# Side-chain requirements for a nanobody against a bacterial IPExxxVDY family protein

A helical asparagine, whose amide can both donate and accept hydrogen bonds, marks the site examined here on a bacterial IPExxxVDY family protein. Around it lie the charged and nonpolar side chains of its own helix and a neighboring strand.

Target sequence: MSKFSLELEEDFDFYMLGICSHVKDYRLCWELNQNLEIKLTKNSDLEIVSQGETKLYSFNCDEDDNKANDYYLISNKSPQGYLVPEEKKCDYFLVIKGPLSEDEEKAILATINESKNVLTSYPIEASELKSKNNLIF

Starting nanobody: EVQLQESGGGLVQAGGSLRLSCAASGSIEDALQVGWYRQAPGKQREVVAVIKKSGSTKYVDSVKGRFTISRDNAKNTVYLQMNSLKPEDTAVYYCNVIIVSPDYSQEWGKGTLVTVSS

In silico complex, binder last:
Amino acid sequence: MSKFSLELEEDFDFYMLGICSHVKDYRLCWELNQNLEIKLTKNSDLEIVSQGETKLYSFNCDEDDNKANDYYLISNKSPQGYLVPEEKKCDYFLVIKGPLSEDEEKAILATINESKNVLTSYPIEASELKSKNNLIF
Amino acid sequence: EVQLQESGGGLVQAGGSLRLSCAASGSIEDALQVGWYRQAPGKQREVVAVIKKSGSTKYVDSVKGRFTISRDNAKNTVYLQMNSLKPEDTAVYYCNVIIVSPDYSQEWGKGTLVTVSS
């Protein structure tokens, strides 16, 4: 019996950046908060349960009802492995939910890419990732 | 659309030096970022060194102090001077340009092989 997995495209209708950065999440959050004028704050770790194993990833959020967008900074690495193993070069992902124009996306990318603690950053199409189901939250 | 062509790869003994060049078919002066990536056998491609639009340079920790990225805008060329090479630097090296205006694009060269023998 084959299992059909129906994944709605709106589950992945967000802007996602891979970020290569050697610093800890609190230092990266501080810089991104300044440069993007947001308030990423530490939250409970993102929990992924697979084959009876629990994996925990650093999770910082800005969810403000007065703003159009929610922001999430998520570590890709934990002692138990990678959140997105096909993107091992990324240390973090920034996920932005809510409406963004192409001009806003470009400005965010450029701002993050010029940040002191960011080696490089690039857009990721989450719907094309093998591990995309780890990004439903 | 900008095309990129790497040169300067080859076989070198550990402790040696190589200089990679990347010629662009058009202006890369307004690029958000230009740089070098590498892909070792069985591994994912990783960033090595970049020059930001601001002129700032950044390096992955494993090459810091040994590699130097530079550019010559008049020649539309990016360079990677690689000194004190180690066997773990063995990889295909790719030139890369990130452009965000008018539209986002990321351009890659075909790569040049660097082999560092012990």
């Amino acid at each position: 019996m084959s299992k059909f997995s129906l994944e709605l495209e709106e589950d992945f209708d967000f802007y996602m950046l891979g970020i290569c950065s050697h610093v800890k999440d609190y230092r990266l959050c501080w810089e991104l908060n300044q440069n993007l004028e947001i308030k990423l704050t530490k939250n409970s770790d993102l929990e992924i349960v697979s084959q009876g194993e629990t994996k925990l990833y650093s999770f910082n959020c800005d969810e403000d009802d007065n703003k159009a967008n929610d922001y999430y900074l998520i570590s890709n690495k934990s002692p138990q492995g990678y959140l997105v193993p096909e993107e091992k070069k990324c240390d973090y992902f920034l996920v932005i939910k809510g409406p963004l124009s192409e001009d806003e996306e470009k400005a965010i990318l450029a701002t993050i890419n010029e940040s002191k603690n960011v080696l490089t950053s690039y857009p990721i199409e989450a719907s094309e990732l093998k591990s995309k189901n780890n990004l439903i939250f | 659309e900008v095309q990129l062509q790497e040169s300067g790869g080859g076989l070198v003994q550990a402790g040696g030096s190589l200089r990679l060049s990347c010629a662009a078919s058009g202006s890369i002066e307004d690029a958000l970022q230009v740089g070098w990536y590498r892909q070792a056998p069985g591994k994912q491609r990783e960033v090595v060194a970049v020059i930001k639009k601001s002129g700032s340079t950044k390096y992955v920790d494993s090459v810091k102090g040994r590699f130097t990225i530079s550019r010559d805008n008049a020649k539309n060329t990016v360079y990677l001077q690689m000194n004190s090479l180690k066997p773990e630097d063995t990889a295909v090296y790719y030139c890369n340009v990130i452009i965000v205006s008018p539209d986002y694009s990321q351009e890659w060269g075909k790569g040049t092989l660097v082999t560092v023998s012990s």

All structures and effects on binding are computed predictions, not measurements. Numbering runs sequentially along each chain rather than following an antibody scheme.

In the starting model, the nanobody's Leu32 and Gln33 in CDR1 and Lys52 in CDR2 converge on that asparagine, target Asn113. CDR2 also hydrogen-bonds to target Glu114, while CDR3 reaches target Lys106, Leu109 and Pro123. Each round mutates the parent, meaning the best design so far, and is judged against it.

1. Lys58Asn/Ile98Met is favored by the calculation. In CDR2, Asn58 stays against target Leu119 and hydrogen-bonds to the target backbone at Val118, where the lysine reached Lys116. In CDR3, Met98 brushes target Thr120, Ser121 and Tyr122, whereas isoleucine grazed only Ser121. Either the compact amide or the longer, flexible methionine may fit this surface better, and both are carried forward.

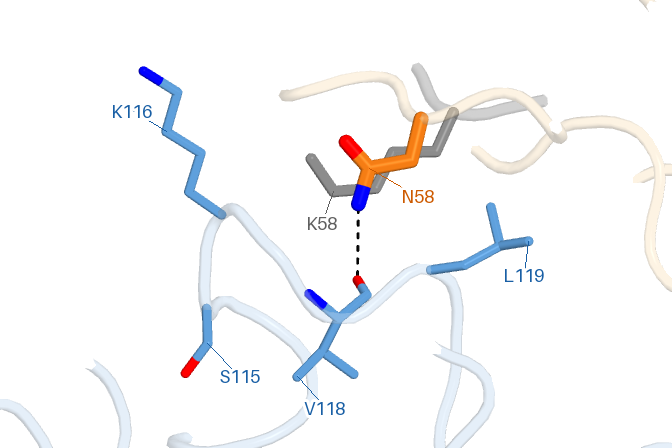
Lys58Asn beside target Lys116, Val118 and Leu119, with the old side chain gray, the new one orange and target residues blue. Only one of the repeated predictions is pictured each time, with dashes for its possible hydrogen bonds; only those that persist from model to model count as bonds in the text.

2. Tyr104Phe is predicted to be advantageous. This CDR3 ring keeps its contacts with target Leu109 and Pro123 and adds target Tyr122, against which binder Met98 now also settles. Only a hydroxyl is removed, which suggests that this largely nonpolar patch prefers a ring with no polar tip to accommodate. Phe104 joins the parent.

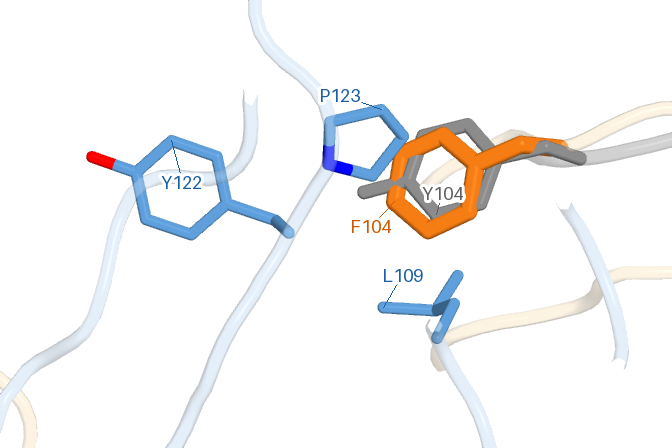
Tyr104Phe with target Leu109, Tyr122 and Pro123.

3. Ala31Phe/Gln33Asn/Gln106Glu is predicted to be tolerated, with no clear gain. Position 31 in CDR1 makes no lasting target contact with either side chain. Asn33 preserves the hydrogen bonds to target Asn113 and Thr120 and adds one to the backbone of Ser121. In CDR3, Glu106 exchanges a glancing contact with target Tyr122 for a salt bridge to target Lys89. These additions bring no net benefit, and the parent is kept.

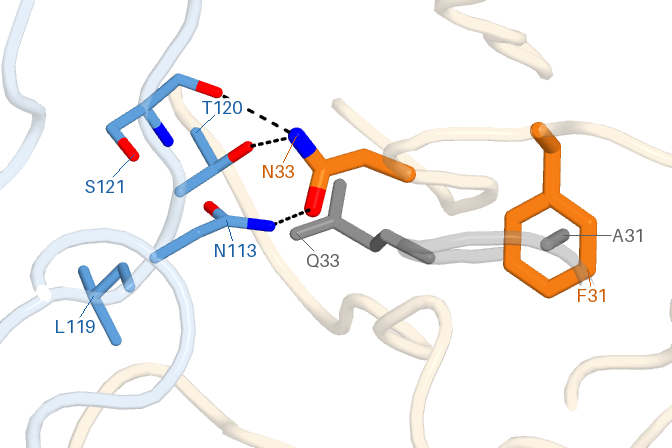
Gln33Asn and Ala31Phe with target Asn113, Thr120 and Ser121.

4. The calculation disfavors Lys53Pro/Gln106Glu. Lys53 in CDR2 hydrogen-bonds to target Glu114 through its backbone, and proline, which lacks an amide hydrogen, loses that bond. Binder Gln33 also loses its bond to target Asn113, and Glu106 this time finds no steady partner. Proline is the likelier cause, although it is not tested alone. Neither mutation is retained.

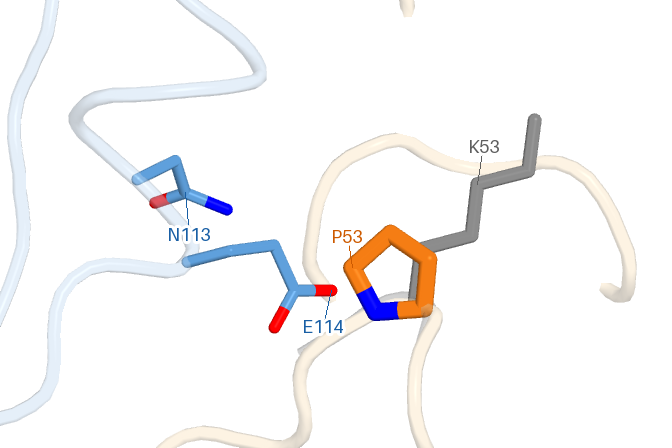
Lys53Pro beside target Asn113 and Glu114.

5. Val50Ala/Asn58His/Phe104Asn is predicted to be severely damaging. Ala50 in CDR2, like valine, only skims target Leu119, while His58 rests on that leucine without the bond to the target's Val118 backbone. Asn104 gives up the ring's contacts with target Leu109, Tyr122 and Pro123. Uncovering this nonpolar patch plausibly explains much of the loss, though the mutations cannot be separated.

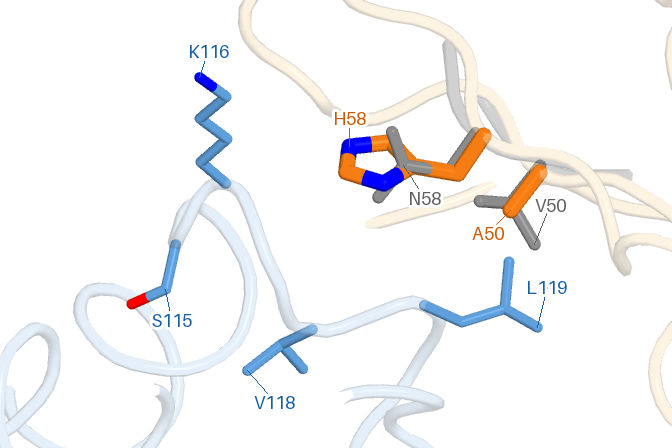
Asn58His and Val50Ala with target Val118 and Leu119.

6. Gln33Thr is disfavored by the calculation. Threonine lies against target Asn113 but does not reproduce glutamine's hydrogen bonds to it or to target Thr120. Nearby, binder Leu32 loses contact with Asn113. The short, branched side chain seems unable to link the target's helix and strand as an amide can.

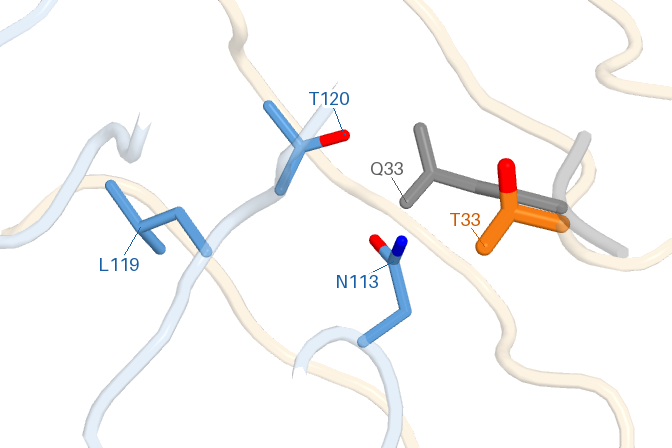
Gln33Thr with target Asn113, Leu119 and Thr120.

7. Lys52Glu/Ser56His, both in CDR2, is predicted to be damaging. Lys52 hydrogen-bonds to the target backbone at Asn113, Val118 and Leu119, as suits an ammonium group among carbonyl oxygens. Glutamate cannot donate such bonds and places a negative charge near target Glu114. Position 56 remains at the fringe of Glu114, so the charge reversal is the more probable cause.

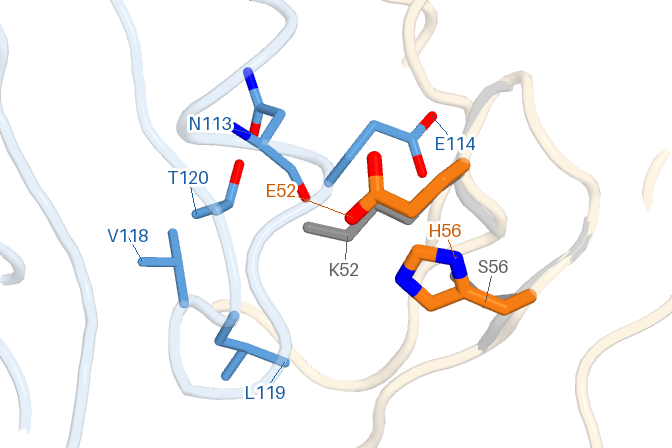
Lys52Glu and Ser56His with target Asn113, Glu114, Val118 and Leu119.

8. The calculation also disfavors Gln33Asn/Met98Gln/Ser105Thr. Here Asn33 bonds only to target Asn113, while Gln98 bonds to target Thr120 and abandons methionine's contact with target Tyr122. Position 105 in CDR3 has no stable contact before or after. Binder Lys52 and Asn58 also lose bonds to the target backbone, so the new polar contact apparently fails to repay what is given up.

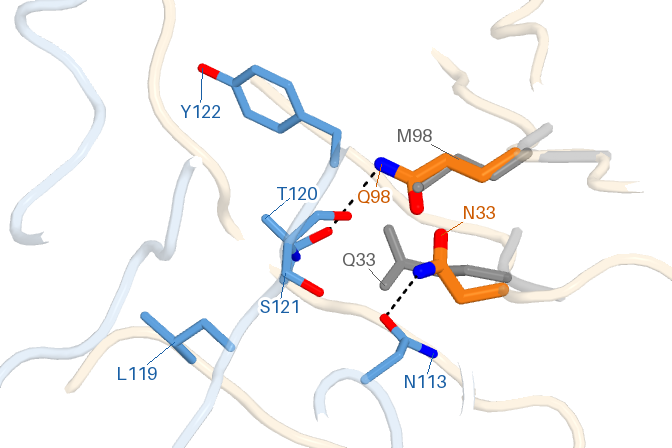
Met98Gln and Gln33Asn with target Asn113, Thr120 and Tyr122.

9. Ser56Leu/Pro102Gly is predicted to be tolerated, leaving the design about level with the parent. Leu56, like serine, has only marginal contact around target Glu114. Gly102 in CDR3 keeps proline's hydrogen bond to target Lys106, understandably for a bond made by the binder's backbone. Neither mutation is adopted.

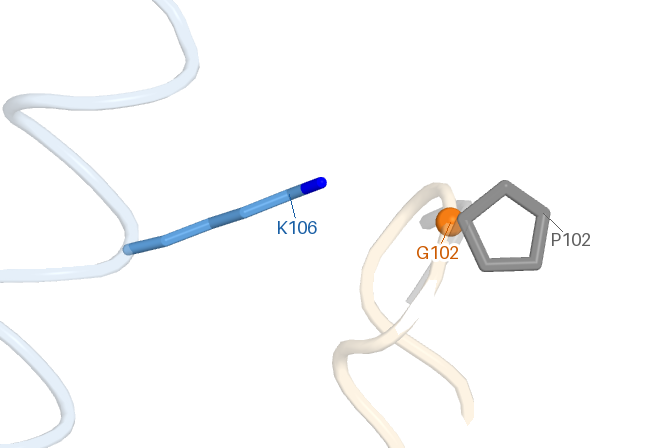
Pro102Gly beside target Lys106.

10. For Gln33Ser/Asn58Met, the predicted effect is damaging. Ser33 scarcely reaches target Asn113 and loses the hydrogen bonds to it and to Thr120. Met58 lies against target Val118 and Leu119 but forfeits asparagine's bond to the target backbone. The result agrees with round 6 in suggesting that a short hydroxyl side chain serves poorly at position 33, although methionine may contribute.

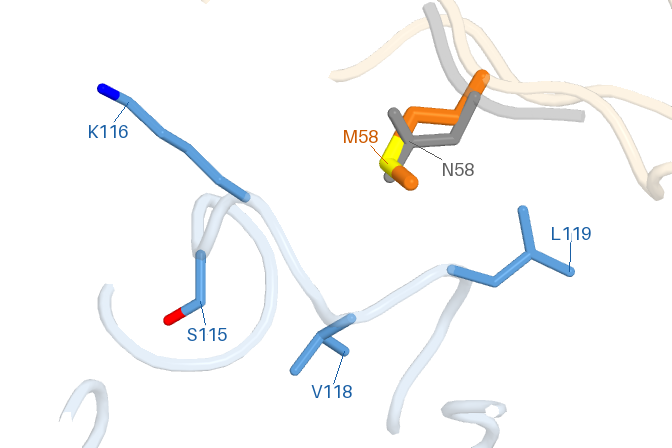
Asn58Met with target Lys116, Val118 and Leu119.

11. Gln33Asn/Val34Leu/Val100Leu is favored by the calculation. Asn33 keeps the bonds to target Asn113 and Thr120 and fits closely against the former, while neighboring position 34 stays out of the interface. In CDR3, Leu100 rests on target Lys106 and Leu109, which valine only grazed. Since earlier combinations containing Asn33 brought no gain, the longer nonpolar reach of Leu100 is an attractive but unproven explanation. All three mutations enter the parent.

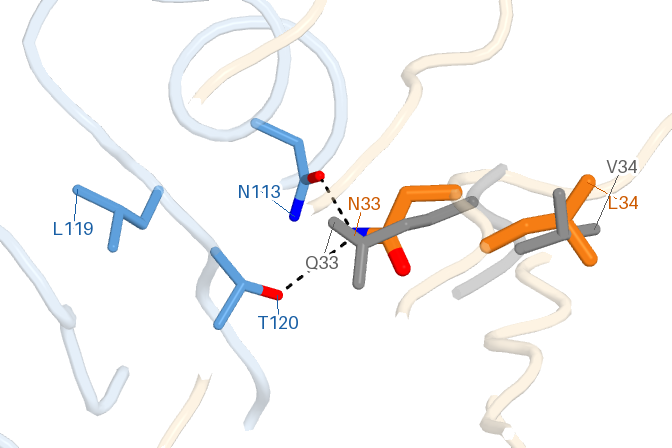
Gln33Asn and Val34Leu with target Asn113, Leu119 and Thr120.

12. Leu100Asp/Phe104Tyr is strongly disfavored by the calculation. Asp100 forms a salt bridge with target Lys106 but no longer covers target Leu109, and binder Pro102 loses its bond to that lysine. Tyr104 trades target Tyr122 for Lys106, reversing the mutation favored in round 2. Nonpolar coverage appears to be worth more here than a charge pair.

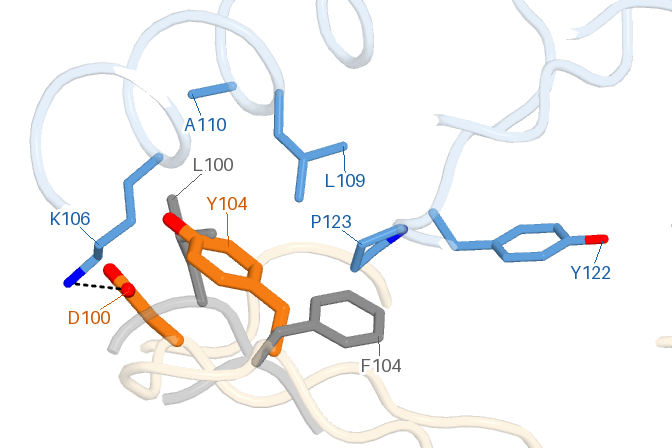
Phe104Tyr and Leu100Asp with target Lys106, Leu109, Tyr122 and Pro123.

13. Leu32Val is predicted to be severely damaging. Leucine spans Leu109, Ala110 and Asn113 on the target helix, whereas valine reaches only Ala110. Binder Phe104 also loses contact with target Tyr122. As the sole mutation, it shows how sensitive the prediction is to position 32, probably because leucine's length is needed to fill the space against the helix.

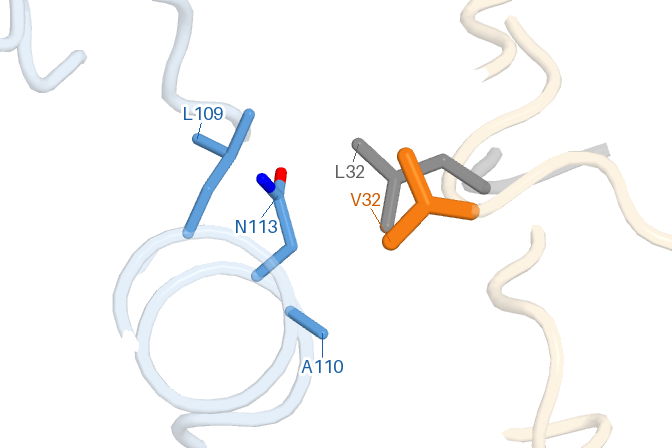
Leu32Val with target Leu109, Ala110 and Asn113.

14. The calculation strongly disfavors Val50Phe/Met98Thr. Phe50 presses on target Thr120, which valine hardly met, while the shorter Thr98 loses target Tyr122 and finds no replacement. Binder Tyr37 and Trp108 gain contact with target Lys89 without rescuing the design. Added bulk at 50 or lost reach at 98 could be responsible; the contacts alone do not explain so large a drop.

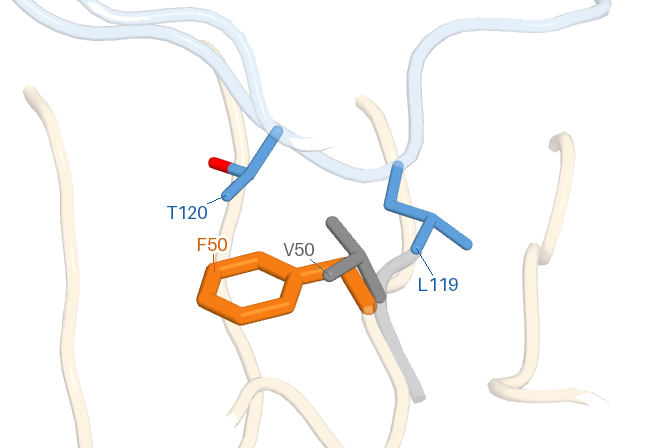
Val50Phe beside target Leu119 and Thr120.

15. Leu32Phe/Ser54Leu/Ser101Thr is predicted to be damaging. Phe32 retains target Leu109 and Asn113 but loses Ala110. In CDR2, Leu54 keeps its backbone bond to target Glu114 but cannot replace the one made by serine's hydroxyl. Thr101 in CDR3 loses a faint contact with target Lys106, from which binder Leu100 and Pro102 also disengage. The penalty may therefore be spread along the helix.

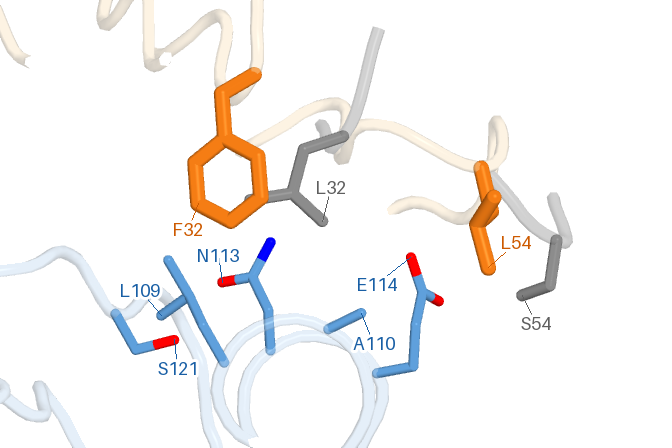
Leu32Phe and Ser54Leu with target Leu109, Ala110, Asn113 and Glu114.

16. Val50Asn/Asn58Lys is heavily disfavored by the calculation. Asn50 gains a hydrogen bond to the backbone of target Leu119. Lys58 bonds to the backbone of target Lys116, as Asn58 does in this parent, but now leans on that lysine instead of Leu119. Binder Met98 and Phe104 both lose target Tyr122, suggesting a wider loss of nonpolar contact that outweighs the new bond.

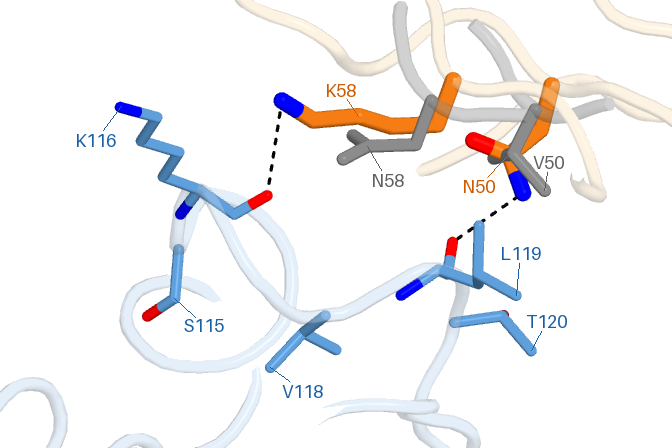
Asn58Lys and Val50Asn with target Lys116, Leu119 and Thr120.

17. Leu32Trp/Asn33His is predicted to be highly damaging. Trp32 keeps target Leu109 and Asn113 and bonds to the backbone of Ser121, but leaves Ala110. His33 retains the bonds to target Asn113 and Thr120. Further away, binder Lys53 and Ser54 lose their backbone bonds to target Glu114, and Asn58 its bond to target Lys116. The larger rings may shift the nanobody enough to unseat CDR2.

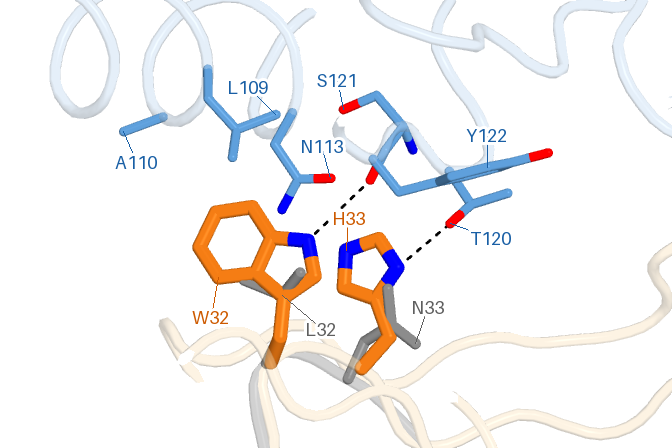
Leu32Trp and Asn33His with target Leu109, Asn113, Thr120 and Ser121, the old binder superimposed on the new pose.

The best design overall is that of round 11, carrying Gln33Asn/Val34Leu/Lys58Asn/Ile98Met/Val100Leu/Tyr104Phe. The calculation strongly favors it over the starting nanobody, and its interface is predicted with confidence.

Final sequence: EVQLQESGGGLVQAGGSLRLSCAASGSIEDALNLGWYRQAPGKQREVVAVIKKSGSTNYVDSVKGRFTISRDNAKNTVYLQMNSLKPEDTAVYYCNVMILSPDFSQEWGKGTLVTVSS

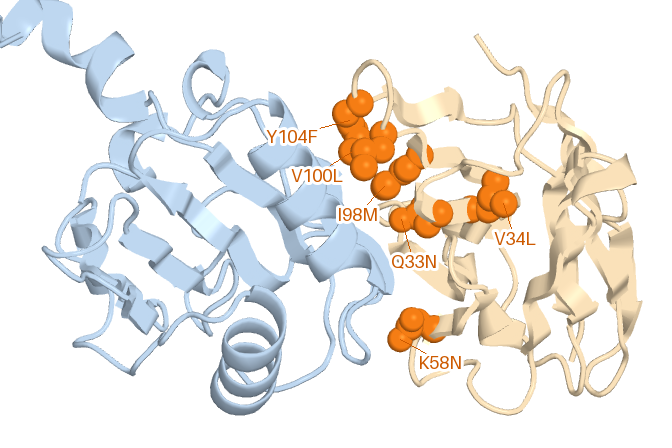
The final complex, with the target pale blue, the binder pale orange and side chains that differ from the start as orange spheres.

The predictions favor a binder that covers target Leu109 and its surroundings with nonpolar side chains of well-matched size. Single mutations support leucine over valine at binder position 32 and phenylalanine over tyrosine at 104. Leu100, against target Lys106 and Leu109, and Met98, against target Tyr122, extend this surface, although their support comes only from combined mutations.

Around target Asn113, the preferred binder offers an amide at 33 that also reaches target Thr120, and a lysine at 52 that donates hydrogen bonds to the target backbone. It engages target Glu114 through the backbone at 53 and 54 and the hydroxyl of Ser54, and places Asn58 on target Leu119. Binder positions 31, 56 and 102 appear more permissive.

The predictions argue against short hydroxyl side chains at 33 and, less certainly because the mutations came in combinations, against aromatic rings at 32, replacing Val50, an acid at 52, proline at 53, and polar residues at 98, 100 or 104. An added hydrogen bond or salt bridge is not favored here when it comes at the cost of established nonpolar contact.